The target is a DUF4365 domain-containing protein from an unclassified Symploca, and the sequence used may be a single domain of it.

Target sequence: MNSLTNRMQMVSRRGELMIELFLQDLEPGFVAQSTSDFGYDFFVGFTNADGGINTSAVVAKATEQPVSDRYYLPKNIYAQLAYSNIPVLLLVANVKENRLYHAWIKPQDSTEGANGTISIPVVEIDHEAQQSIRQRLAALRTWQE

The binder is a helical minibinder of 67 residues, which starts as: QLTIPEVYKLLTPAEREEVERERLRLKNELNRRFIDNGGDVEQFKKDFKDFDERMNAFTRAVLARSQ

A model of the two together, with the target as the first chain:
Amino acid sequence: MNSLTNRMQMVSRRGELMIELFLQDLEPGFVAQSTSDFGYDFFVGFTNADGGINTSAVVAKATEQPVSDRYYLPKNIYAQLAYSNIPVLLLVANVKENRLYHAWIKPQDSTEGANGTISIPVVEIDHEAQQSIRQRLAALRTWQE
Amino acid sequence: QLTIPEVYKLLTPAEREEVERERLRLKNELNRRFIDNGGDVEQFKKDFKDFDERMNAFTRAVLARSQ
Repeated sequence: MNSLTNRMQMVSRRGELMIELFLQDLEPGFVAQSTSDFGYDFFVGFTNADGGINTSAVVAKATEQPVSDRYYLPKNIYAQLAYSNIPVLLLVANVKENRLYHAWIKPQDSTEGANGTISIPVVEIDHEAQQSIRQRLAALRTWQE
Repeated sequence: QLTIPEVYKLLTPAEREEVERERLRLKNELNRRFIDNGGDVEQFKKDFKDFDERMNAFTRAVLARSQ
């Protein structure tokens, strides 16, 4: 196994661990790894006062490079995620700096970039953003709420 | 033939509202099944797949009615 492949796998695994720990710190009803068919990395669910559950998808990305105020996705991946039937939260982990960034992936927030990419605005997760994320995960039933 | 994003772009605002109402209805059913089965996450994944397929079919059907 070559060293580049090992590095990429290690960065990806560290990023997913950082992101899952962040999700658990929100005290969800569940976090589950998604499989095969959806393009999501996790499902996260929060119980509401009626005993129901609000479920969202999480897409986890990892990098060793600085994260700017925009994140780039292939156009086809963005389109699939933006028109998902549940809310989709993008989480980007800078595994060198141990910093997290987020965006809600929606049909109306993209800017077409070069070479078949879509650029979306991302914001570093601070205390205020963490509270907003928790509130939306607990309340959102669709990407429009 | 058309992808779901392409279908959405062809819907009127009223048709998009219809799709959103159905999504909320089916998501509430998905949530109720999860409660009724005692929080079985593996069954939730199967039920989510069914929910997703039904929603995409409904979305396409809404467009087809207006063609």

The target's site combines strand residues, including F30, F43, I53 and T55, with loops carrying F38, Y40, N85, I86 and R141, and a helix bearing A79 and Y83. The binder's first helix meets A79 and Y83, its second runs past R141 and I53, and its third covers the phenylalanines. All structures and changes in binding described here are computational predictions, with no measurement to confirm them. Each design is made from and compared with the incumbent, the best design up to that point.

The replacement F48Y, in the binder's third helix, is predicted to be neutral. Either ring sits against the target's F38, Y40, F43 and I86, and the tyrosine adds a hydrogen bond to Y40. That bond may only repay the cost of taking a hydroxyl out of water. The starting design remains the incumbent.

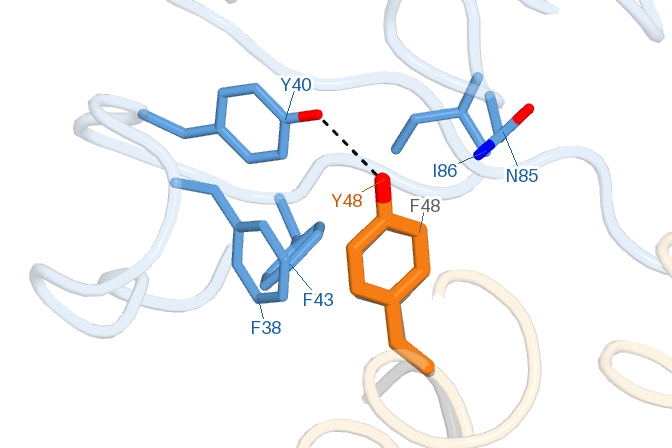
F48Y beside the target's F38, Y40, F43 and I86, with the old side chain gray, the new one orange and target residues blue. Each close-up shows one of several predicted models, with close polar atoms joined by dashes; some don't hold up in repeat predictions, and the text doesn't count them.

N31Q/F44V is predicted to impair binding severely. In the incumbent, binder N31 hydrogen-bonds to the backbone of the target's I53, while binder F44 lies against the target's F30, F43 and T55. The variant cannot be placed reliably on the target. A longer amide could misalign the bond and valine could leave a cavity, but the two effects cannot be separated.

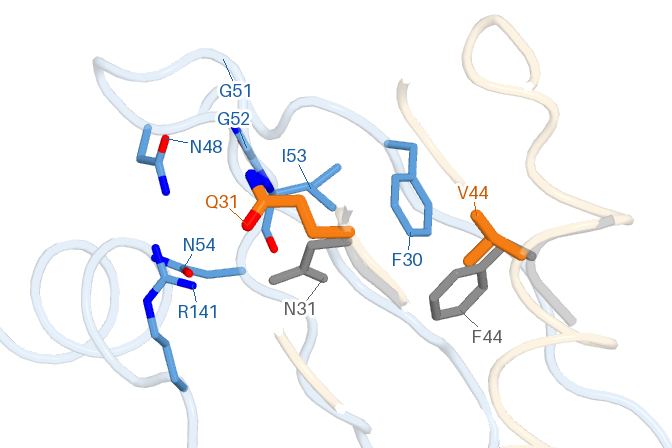
N31Q/F44V overlaid on the incumbent's pose, near the target's F30, G52, I53 and N54.

P5A/D52Q scores far below the incumbent. In the binder's first helix, alanine keeps the proline's contact with the target's Y83 but loses A79. In the third, glutamine still hydrogen-bonds to the target's N85 and also reaches Y40. Losing the proline ring or the aspartate's charge might matter, although the contacts do not account for so large a fall.

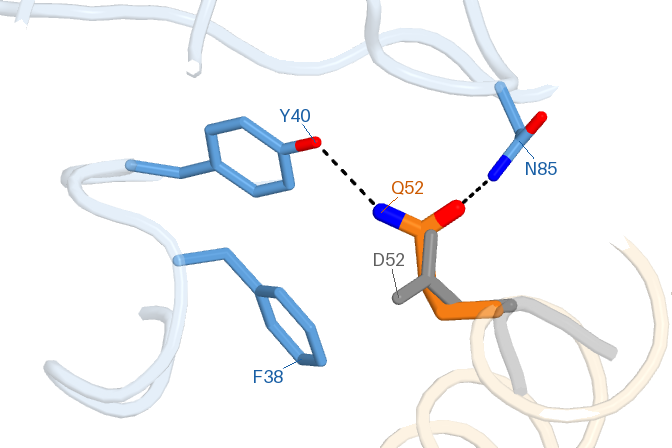
D52Q with the target's F38, Y40 and N85.

For N28H, in the second helix, the prediction is essentially unchanged. The asparagine only grazes the target's R141, and histidine finds no lasting partner, which suggests a peripheral position. The replacement is not kept.

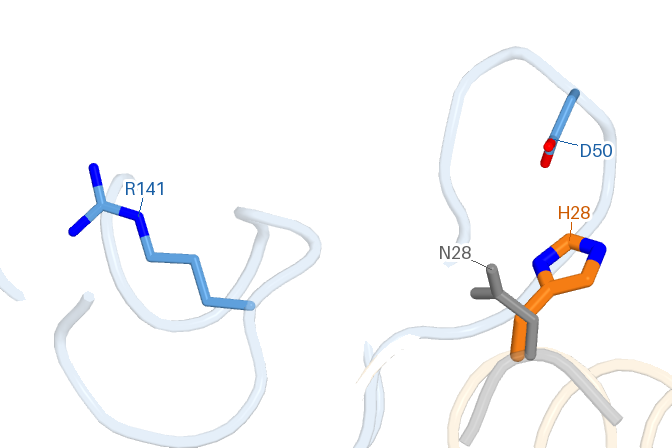
N28H near the target's D50 and R141.

P5F/R23H is predicted to be strongly deleterious. Phenylalanine retains the proline's contacts with the target's A79 and Y83. Histidine, in the second helix, stays against the target's N85 but hydrogen-bonds to its backbone, where arginine bonded to the side chain. With the same partners still engaged, the contacts leave the loss unexplained.

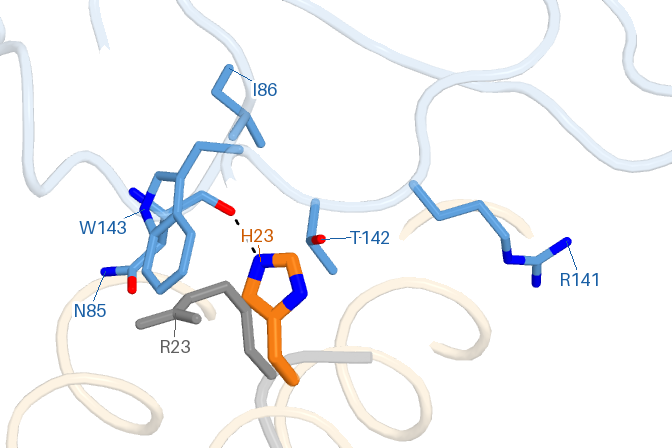
R23H with the target's N85, I86, R141 and T142.

I35V/M55V is predicted to improve binding and becomes the incumbent. Binder V35, in the second helix, keeps the isoleucine's contact with the target's G52 but gives up G51. Binder V55, in the third, touches the target's N85 as methionine did. Elsewhere, binder K27 gains a hydrogen bond to the target's N54. Smaller side chains may let the helices settle more favorably, though neither replacement can be credited alone.

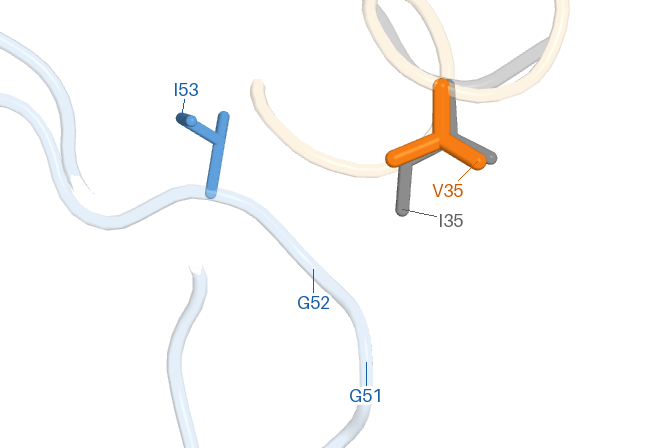
I35V beside the target's G51, G52 and I53.

E20L, in the second helix, scores level with the incumbent and is not retained. Glutamate only brushes the target's T142, and leucine makes no persistent contact, so the added hydrophobic surface apparently has nothing to cover. Binder R23 loses its hydrogen bond to the target's N85 at no evident cost.

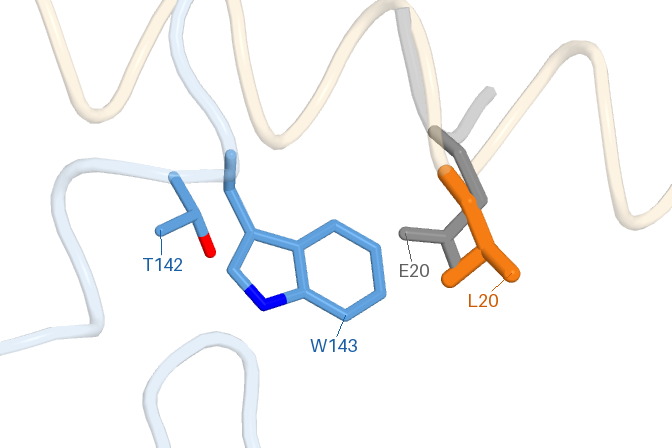
E20L near the target's T142 and W143.

With F34D, also in the second helix, binding is predicted to be greatly impaired. The phenylalanine rests on the target's F30 and I53, whereas aspartate hardly reaches either. The likely reason is that a short, charged group both uncovers this nonpolar patch and is poorly solvated beside it.

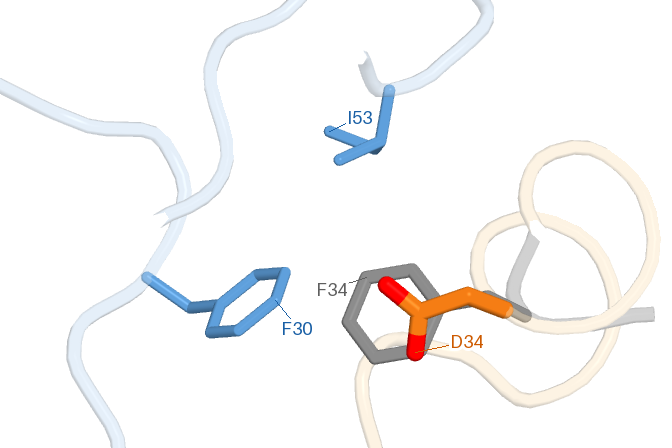
F34D with the target's F30 and I53.

N31T scores below the incumbent. Like asparagine, threonine touches the target's I53 and hydrogen-bonds to its backbone, and it adds a contact with G52. However, binder K27 loses its bond to the target's N54, and binder R23 leaves the target's T142. The backbone bond alone thus seems insufficient, and the length and shape of asparagine may help position the helix.

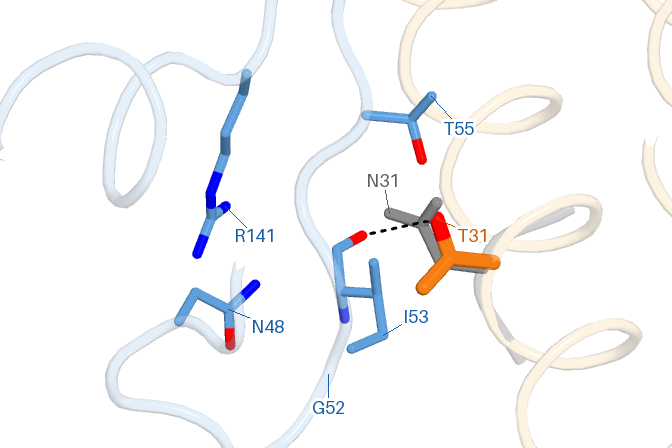
N31T with the target's G52, I53 and T55.

The replacement K27Y, in the second helix, is predicted to be beneficial and is carried forward. Lysine hydrogen-bonds to the target's N54 and to the backbones of T55 and R141. Of these bonds, tyrosine keeps only the one to T55, but it lies against T55 as well as the lysine's partners I86 and R141. A rigid ring plausibly fills this space better than a flexible chain, and it removes a positive charge from beside the target's arginine.

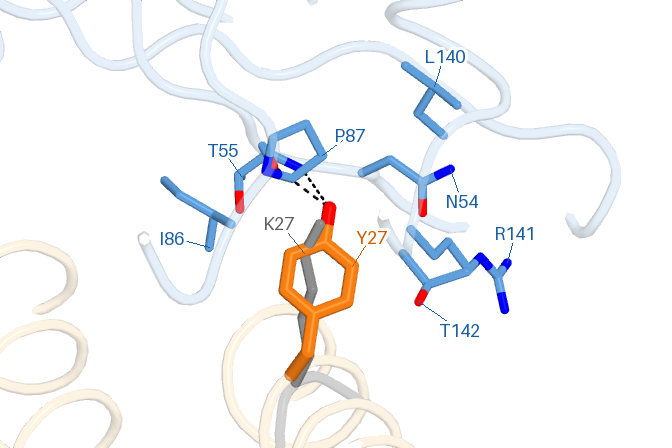
K27Y among the target's N54, T55, I86 and R141.

F51Q/N56F, in the third helix, is predicted to impair binding. Binder F51 spans the target's N85 and I86, while glutamine hydrogen-bonds to N85 and no longer reaches I86. At binder position 56, phenylalanine trades a hydrogen bond to the target's N85 for contact with Y83. Binder K45 also loses its bond to the backbone of the target's Q33, so the helix may shift, but neither replacement can be singled out.

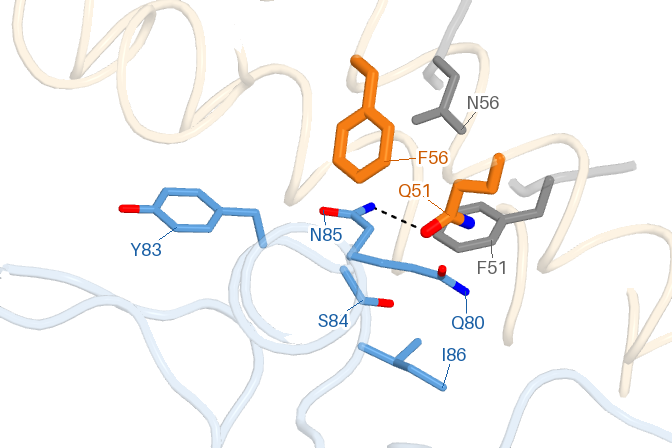
F51Q/N56F with the target's Y83, S84, N85 and I86.

No appreciable change is predicted for E20Q/F34L, and the incumbent stands. Glutamine keeps the glutamate's contact with the target's Q144 and adds a hydrogen bond to the backbone of E145. Leucine covers the target's F30 and I53 as phenylalanine does. Taken with F34D, this suggests that binder position 34 needs nonpolar bulk but not necessarily a ring.

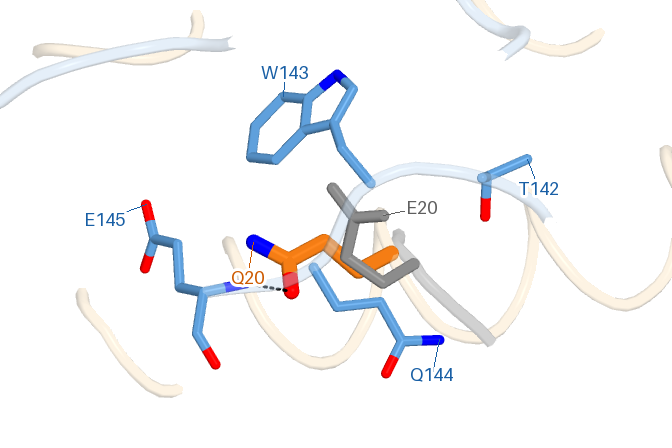
E20Q near the target's T142, Q144 and E145.

N28W/N31V scores far below the incumbent. Tryptophan settles against the target's R141, which binder Y27 ceases to touch. Valine still meets the target's I53 but cannot form the hydrogen bonds that binder N31 now makes to the I53 backbone and to T55. Their loss is a plausible cause, although disruption by the tryptophan cannot be excluded.

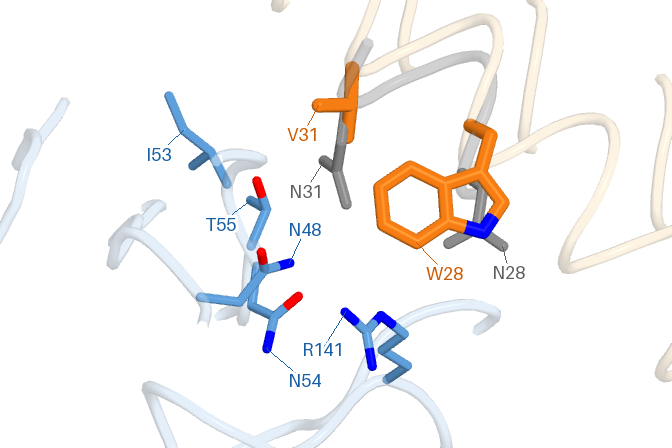
N28W/N31V with the target's I53, N54, T55 and R141.

E20Q/R23K is predicted to be neutral and is not adopted. Glutamine stays by the target's Q144 and hydrogen-bonds to T142, while lysine preserves the arginine's contact with N85 and also touches T142. These conservative replacements probably leave the edge of the interface much as it was.

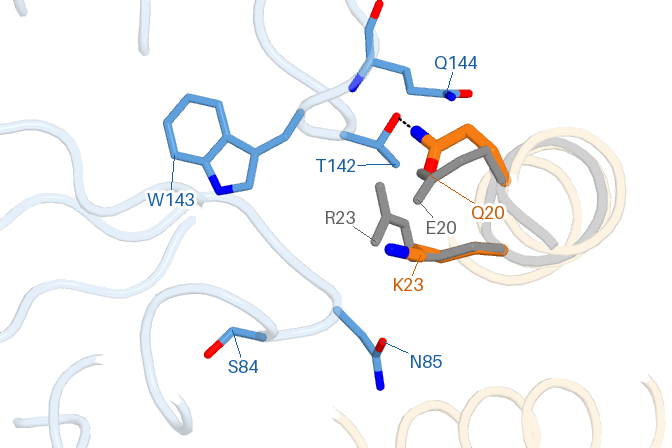
E20Q/R23K with the target's N85, T142 and Q144.

F51H likewise scores alongside the incumbent without displacing it. Histidine exchanges the phenylalanine's contacts with the target's N85 and I86 for a hydrogen bond to the N85 backbone. Binder R23 gains bonds to the target's S84 backbone and N85, while binder Y27 loses the target's I86 and R141. The polar gains may offset the lost packing.

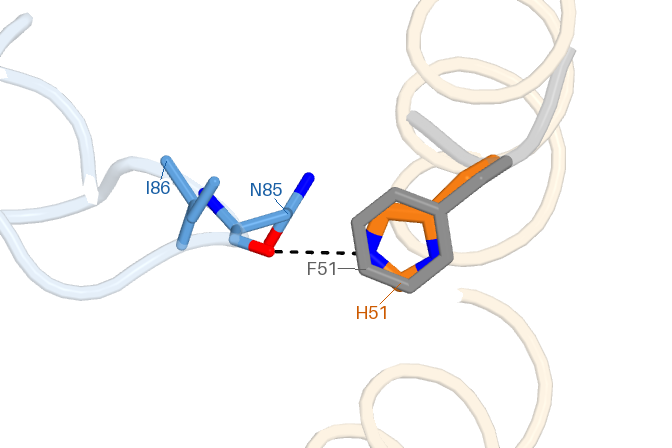
F51H beside the target's N85 and I86.

R23W/F51Y is predicted to impair binding greatly. Tryptophan abandons the arginine's partner, the target's N85, for W143. Tyrosine hydrogen-bonds to the N85 backbone but loses I86, and binder Y27 parts from the target's T55 and I86. Since F51H also gives up I86 without a predicted penalty, that loss alone is unlikely to be the cause. Added bulk at either position may crowd the N85 loop.

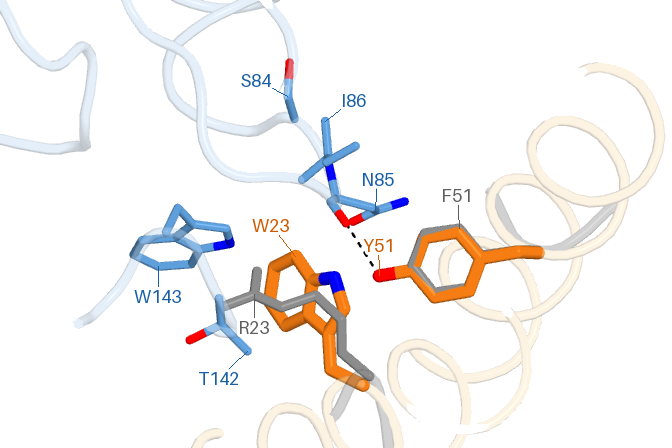
R23W/F51Y with the target's N85, I86 and W143.

The best design overall carries K27Y/I35V/M55V. It scores far above the starting design, and its interface is predicted with confidence.

Final sequence: QLTIPEVYKLLTPAEREEVERERLRLYNELNRRFVDNGGDVEQFKKDFKDFDERVNAFTRAVLARSQ

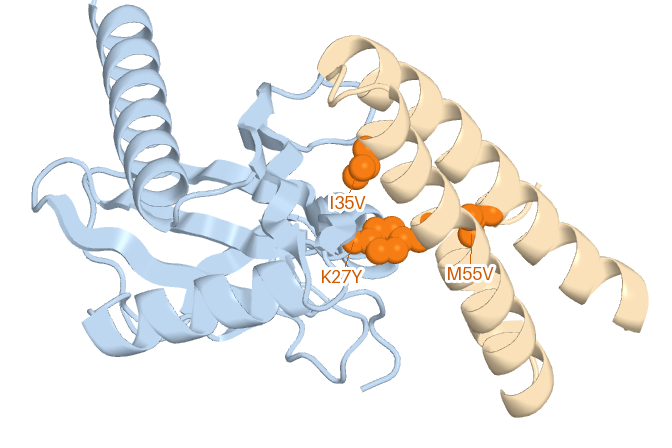
The final complex, with the target pale blue, the binder pale orange and the side chains that differ from the start as orange spheres.

The predictions favor a binder whose second helix presents tyrosine at position 27 to the target's T55, I86 and R141, asparagine at 31 to the I53 backbone and T55, and a large nonpolar residue at 34 to F30 and I53. Valines at binder positions 35 and 55 are favored as a pair. In the third helix, binder F44 and an aromatic ring at 48 cover the target's aromatic cluster, while binder D52 and N56 hydrogen-bond to the target's N85, although positions 44, 52 and 56 are never varied alone. Binder positions 20 and 28 appear to offer little gain, and 51 accepts phenylalanine or histidine.

The clearest things to avoid are aspartate at binder position 34 and threonine at 31. Other replacements at 31, replacement of binder P5 and rings at binder position 23 also accompany large predicted losses, but only in combinations. Throughout, an extra hydrogen bond is no guarantee of better predicted binding.